Biochemist: The binder covers a largely helical surface of bacterial fluoroacetyl-CoA thioesterase, along with a neighbouring strand and loops.

The target reads: MKNKLQEGMFVEKRIQTTQEMAASRFHESSPRVLSTPSLITFVQTTCADLMAPFLEKGEMAVSTRIEMNHLASTPIGMTVTIKAEIIKIEDKRIYFKVEAFDEVEKIASGYNDMYIIDEERFERGIKRKLTGVKKNHSGY

The starting minibinder, 66 residues long, reads: DEKEFAEILELAEELIDNRGKMSKEEKEKEYMKIYIKADNLMENTDSQSIIMYLANILAFLKYIIQ

The predicted pose of the binder on its target:
């Protein structure tokens, strides 16, 4: 690790959309389009991947708040490009500005706030939530 | 939806615990199974906390199965 996370760092990631990323309604007679949850997942993973080389061993990044305007539908099979830039850093909180494009147009814009946490704590949190059903949903 | 959320968590825990005994192809297949269930629940819930938690789970799972 030679550098810290810095404002202005950015990443561009291309993601091939596949049938499992389609909106939940599955029907052979309808065009399949990228779901909003899949787009959210793409944004989160893109930002986390940018951060990963700068994290200490045993750390991970999680999203704590996502604001996204999903502006247009994307047929499954198209490539989606995610552009993400660090616009602010406050201790363990990393703020991203994000945009998404398909092969035709801009399809989303917004923000993703990331927080650096302990991996083992996150894993244990999954087990606790499974045991407790409907315990604290915030996880933070 | 609570039942679906619990199913997703159970599958995630199983993948986390068993990944060391799985081939890359087996891990990816199990991840996709979880992904589809999570995507469906996220589309059908009004809970922002569930949506965020599922997104973080999917990202974590993708990371650890690489």

How do they meet?

Structural biologist: Every structure and outcome here is a computed prediction, and none comes from a bench measurement. Binder helix 1 lies against target Lys127, Lys129 and Leu130. Helix 2 covers the target around Glu20, Ser24 and Pro37, and helix 3 follows the target strand from Met60 to Ile66.

Biochemist: Each round of binder swaps is compared with the best design so far, the parent sequence. What about Met32 to Arg with Glu43 to Tyr, in helix 2?

Structural biologist: Met32 rests on target Glu20, while Glu43 touches target Ala23 and Pro37 and hydrogen-bonds to Ser24. Predicted binding is weaker. No reliable pose emerges, so neither swap can be singled out.

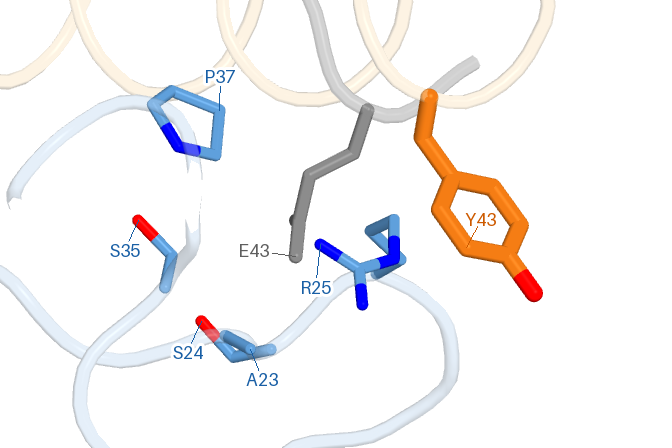
Glu43 to Tyr near target Ala23, Ser24 and Pro37, with the old side chain gray, the new orange and target residues blue. Dashes in these pictures mark polar contacts in a single prediction; the description keeps to bonds found in a majority of the models.

Biochemist: And Glu2 to Asp with Leu9 to Gln, in helix 1?

Structural biologist: Glu2 grazes target Val133, and Leu9 lies against target Lys129 and Leu130. The pair is expected to hurt. The pose is uncertain, but polar glutamine may suit those hydrocarbon surfaces poorly.

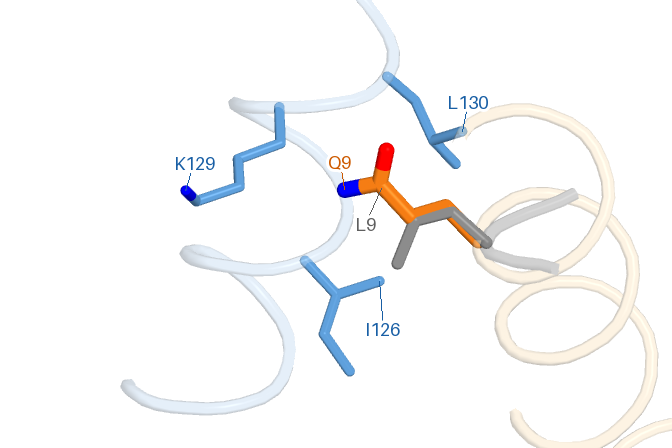
Leu9 to Gln beside target Ile126, Lys129 and Leu130.

Biochemist: In helix 3, what of Met52 to Ala with Asn56 to Asp?

Structural biologist: Met52 spans target Ser63 to Ile66. Asn56 touches target Val62 and Phe122, and hydrogen-bonds to Gln44 and the Ser63 backbone. This is expected to be a weaker binder, with no dependable pose. Alanine has little reach and aspartate lacks the amide donor, so either could be responsible.

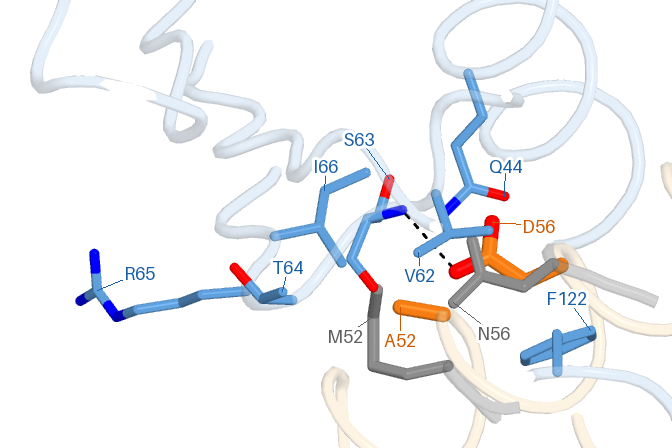
Met52 to Ala and Asn56 to Asp, with target Gln44, Val62 through Ile66, and Phe122.

Biochemist: How about Phe5 to Leu in helix 1 with Asn40 to Tyr in helix 2?

Structural biologist: Phe5 leans on target Lys129, and Asn40 just reaches target Ser24. Predicted binding is about the same. Tyr40 settles against Ser24 while Leu5 nearly loses Lys129, perhaps an even trade.

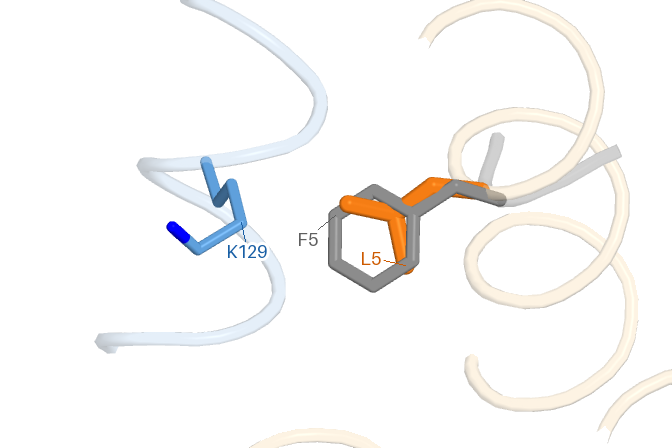
Phe5 to Leu beside target Lys129.

Biochemist: And Glu43 to Leu with Phe60 to Tyr?

Structural biologist: Glu43 has its bonds to target Ser24, and Phe60, in helix 3, sits among target Met60, Glu119, Phe122 and Glu123. The prediction hardly moves. Leu43 keeps only target Pro37, while Tyr60 retains its neighbours and adds a hydrogen bond to Glu123, which may compensate.

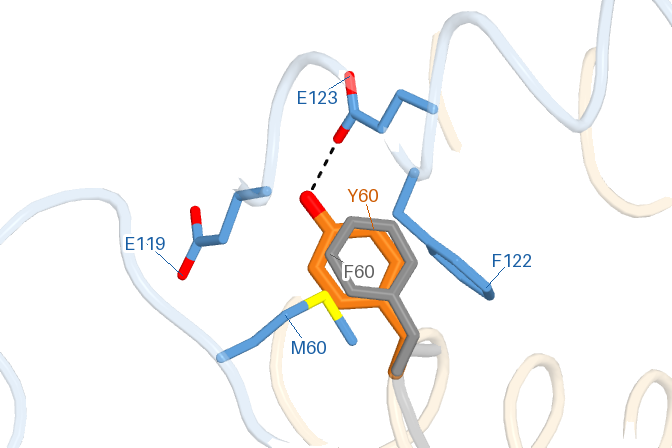
Phe60 to Tyr among target Met60, Glu119, Phe122 and Glu123.

Biochemist: What does Met32 to Gly do alone?

Structural biologist: It removes the side chain resting on target Glu20, and predicted binding holds level. Gly32 makes no lasting contact, while binder Asp39 meets target Pro37 and binder Asn40 bonds to target Ser24. The methionine seems dispensable.

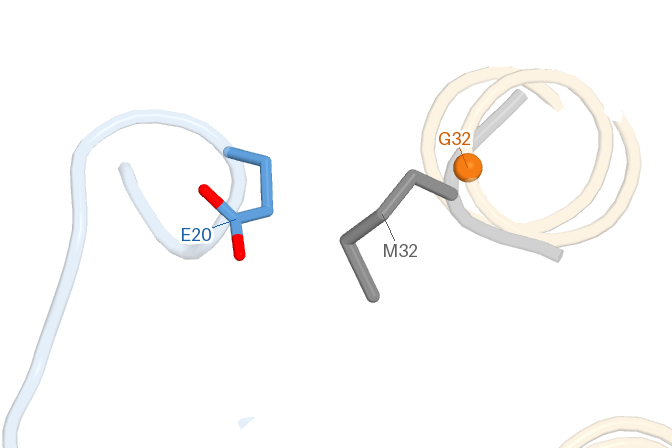
Met32 to Gly beside target Glu20.

Biochemist: Suppose Glu43 to Tyr comes with Ala59 to Thr?

Structural biologist: Glu43 holds target Ser24, and Ala59, in helix 3, skims target Gln44 and Thr45. Expected binding is similar. Tyr43 lies against target Arg25 and Pro37, while Thr59 bonds to Gln44 and touches Thr45. Tyrosine can apparently fit, so the first round's loss may involve Arg32, or Thr59 may offset a cost here.

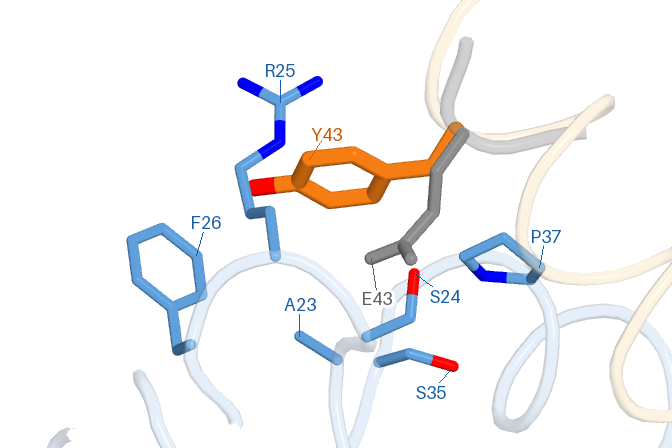
Glu43 to Tyr near target Ser24, Arg25 and Pro37.

Biochemist: What about Ile16 to Gln with Glu43 to Asp?

Structural biologist: Ile16, in helix 1, brushes target Glu123 and Ile126, and Glu43 bonds to target Ser24. Predicted binding is weaker, and the pose is unreliable. Aspartate might fall short of Ser24, or glutamine might disturb the binder's own packing.

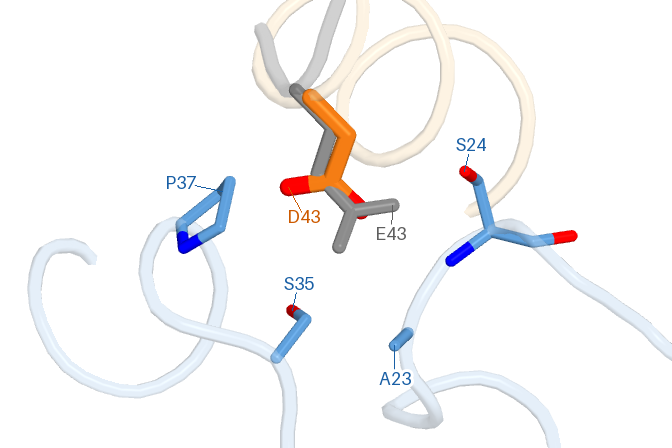
Glu43 to Asp, overlaid on the parent's pose, near target Ala23, Ser24 and Pro37.

Biochemist: And Glu13 to Tyr in helix 1 with Tyr63 to Gly in helix 3?

Structural biologist: Glu13 lies against target Lys127, and Tyr63 grazes target Glu119. This is expected to be a much weaker binder. There is no trustworthy pose, but losing an acid beside lysine could matter, as could glycine loosening the helix.

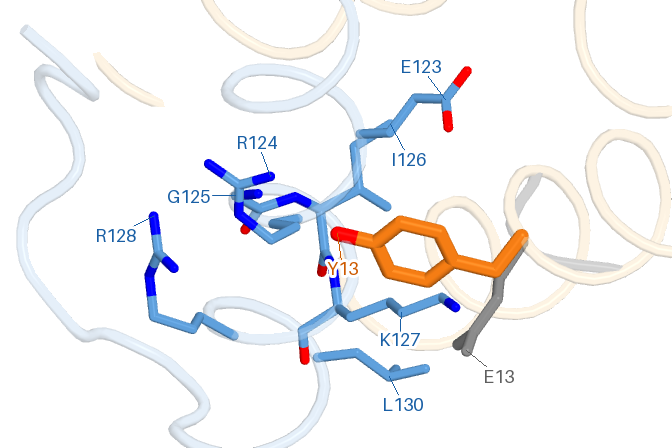
Glu13 to Tyr, overlaid on the parent's pose, near target Glu123, Lys127 and Leu130.

Biochemist: How does Asn56 to Phe fare?

Structural biologist: Asn56 links target Gln44 and the Ser63 backbone, and replacing it is expected to hurt. New contacts are unclear, but this lone swap suggests the site needs a compact hydrogen-bonding group.

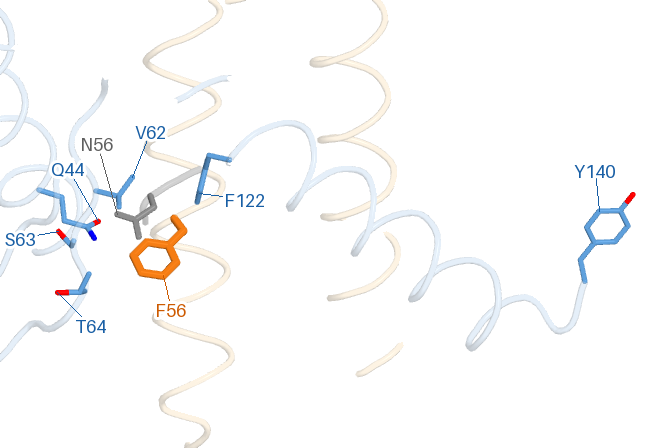
Asn56 to Phe among target Gln44, Val62, Ser63 and Phe122.

Biochemist: What of Ser49 to Glu with Tyr53 to Phe, in helix 3?

Structural biologist: Ser49 has no regular partner, and Tyr53 rests on target Lys129. Predicted binding is stronger, so this replaces the starting design as the parent sequence. Glu49 forms a salt bridge with Lys129, and Phe53 touches both that lysine and target Ile126. Binder Phe5 and Ala6 also gain target Val133. Charge pairing and nonpolar packing may both contribute.

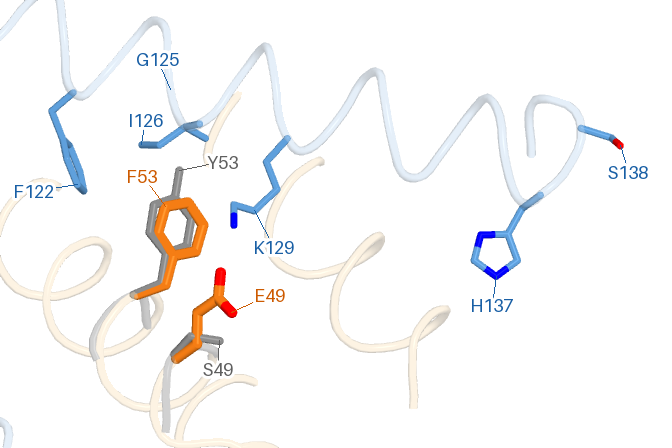
Ser49 to Glu and Tyr53 to Phe near target Ile126 and Lys129.

Biochemist: And Asp39 to Pro, in helix 2?

Structural biologist: Asp39 hydrogen-bonds to target Ser35 and Ser38 and touches Pro37. Predicted binding is far weaker, with no settled pose. Proline lacks the backbone hydrogen a helix uses, so it probably distorts this one.

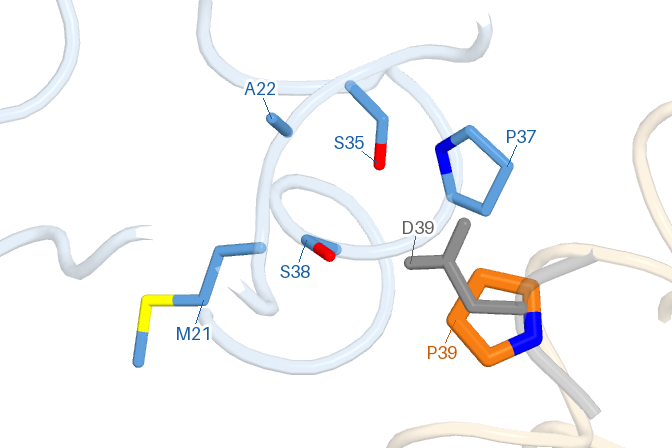
Asp39 to Pro near target Ser35, Pro37 and Ser38.

Biochemist: What happens with Glu10 to Val, in helix 1?

Structural biologist: Glu10 touches target Leu130 and Lys134. The swap is expected to be neutral. Val10 only skims Leu130, suggesting those contacts contribute little in this parent.

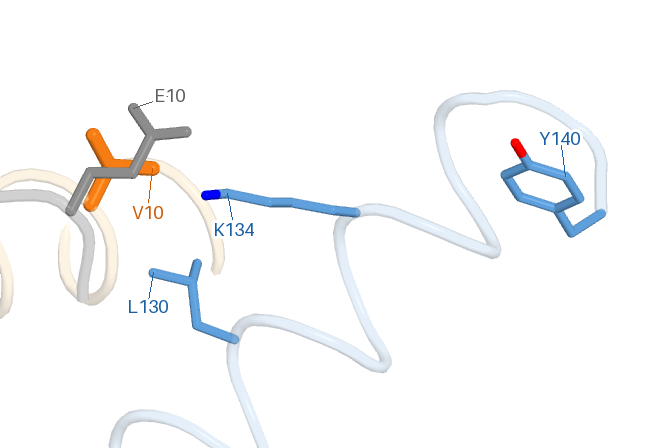
Glu10 to Val near target Leu130 and Lys134.

Biochemist: And Ile36 to Leu with Asp46 to Ser?

Structural biologist: Ile36, in helix 2, meets target Glu20, while Asp46 sits in a loop without a steady partner. Predicted binding is essentially unchanged. Leu36 keeps Glu20 and Ser46 stays free, which may explain it, although binder Phe5 loses target Val133 and binder Tyr35 loses target Met21.

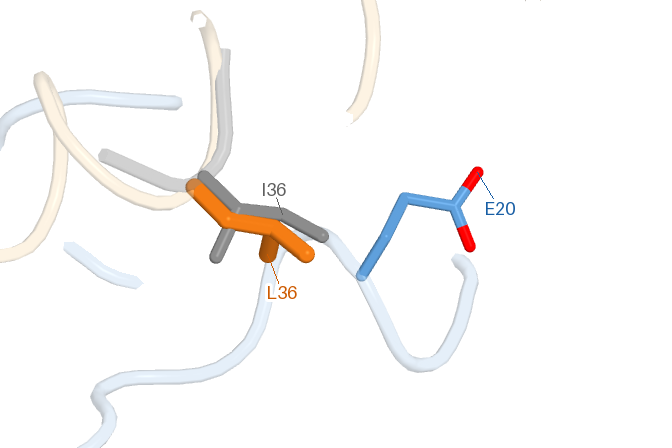
Ile36 to Leu beside target Glu20.

Biochemist: How about Ile16 to Tyr with Glu43 to Met?

Structural biologist: Ile16 now rests on target Glu123, and Glu43 still bonds to target Ser24. The pair is expected to hurt badly, and no reliable pose shows why. Other variants lose those bonds without a net penalty, so the bulky Tyr16 may contribute.

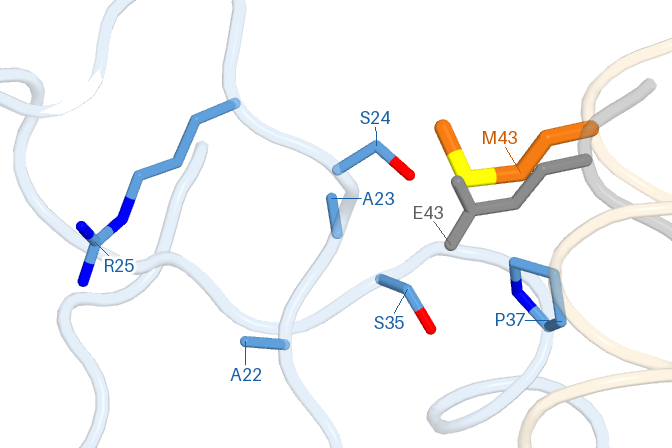
Glu43 to Met near target Ala23, Ser24 and Pro37.

Biochemist: What does Ala59 to Leu do?

Structural biologist: Ala59 scarcely reaches target Gln44 and Thr45. Predicted binding is far stronger, and the swap joins the parent sequence. Leu59 presses against both and reaches target Ala48, probably filling space that alanine and threonine leave open. Elsewhere, binder Glu10 gains a salt bridge with target Lys134.

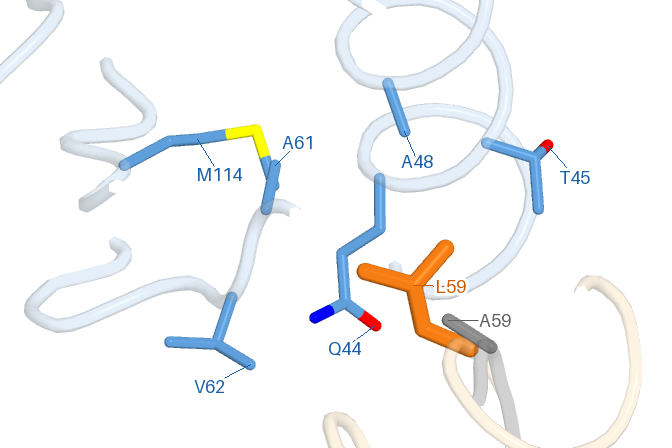
Ala59 to Leu near target Gln44, Thr45 and Ala48.

Biochemist: And Ile16 to Leu with Asp39 to Thr?

Structural biologist: Ile16 touches target Glu123, and Asp39 bonds to target Ser35 and Ser38 beside Pro37. This is expected to be a stronger binder, and both swaps carry forward. Leu16 keeps Glu123, while Thr39 keeps Pro37 but loses the bonds. Binder Arg19 gains a salt bridge to Glu123, and binder Tyr35 and Phe60 reach target Thr41 and Ile126, respectively. The interface may fit better overall, though neither swap earns sole credit.

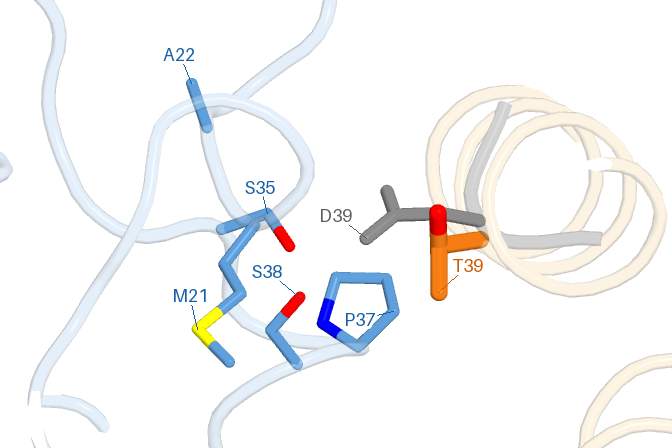
Asp39 to Thr near target Ser35, Pro37 and Ser38.

Biochemist: What about Ile36 to Lys with Met42 to Phe, in helix 2?

Structural biologist: Ile36 rests on target Glu20, and Met42 on target Pro37. Predicted binding is weaker. Both contacts persist, Lys36 bonds to the Glu20 backbone, and Phe42 adds target Ile40. However, Lys36 sits near target Arg32, and repulsion may outweigh those gains.

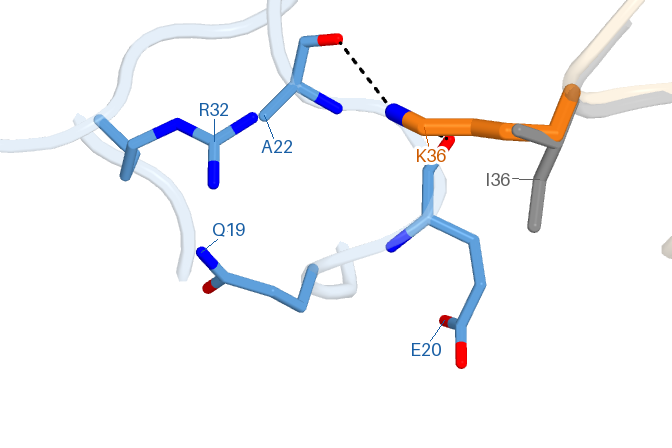
Ile36 to Lys near target Glu20 and Arg32.

Biochemist: Which design comes out best overall?

Structural biologist: The one carrying Ile16 to Leu, Asp39 to Thr, Ser49 to Glu, Tyr53 to Phe and Ala59 to Leu. Its predicted binding is far stronger than the starting design's, with a confidently modelled interface.

Its sequence is: DEKEFAEILELAEELLDNRGKMSKEEKEKEYMKIYIKATNLMENTDSQEIIMFLANILLFLKYIIQ

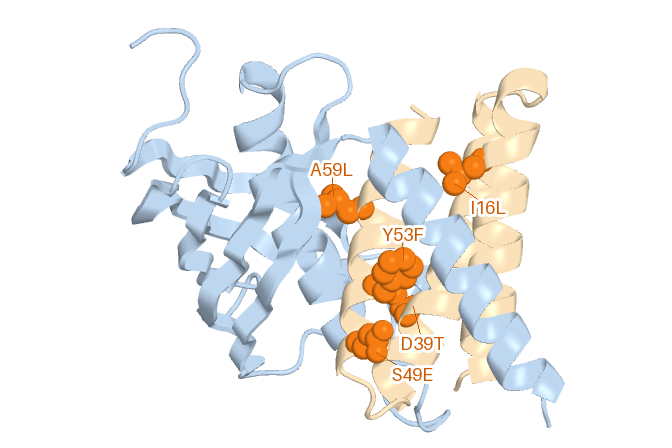
The whole complex, with the target pale blue, the binder pale orange and side chains that differ from the start as orange spheres.

Biochemist: So what does this target want from a binder?

Structural biologist: The predictions favor an interface centred on binder helix 3. The clearest cases are leucine at 59, against target Gln44, Thr45 and Ala48, and asparagine at 56, bonding to target Gln44 and Ser63. An aromatic ring at 60 sits well against target Phe122.

Paired swaps give softer support for methionine at 52 along the target strand, and for leucine at 9, glutamate at 49 and phenylalanine at 53 around target Lys129. The same goes for leucine at 16 with threonine at 39.

The predictions argue against proline at binder position 39 and a bulky ring at 56, and more tentatively against glutamine or tyrosine at 16 and a positive charge at 36, near target Arg32.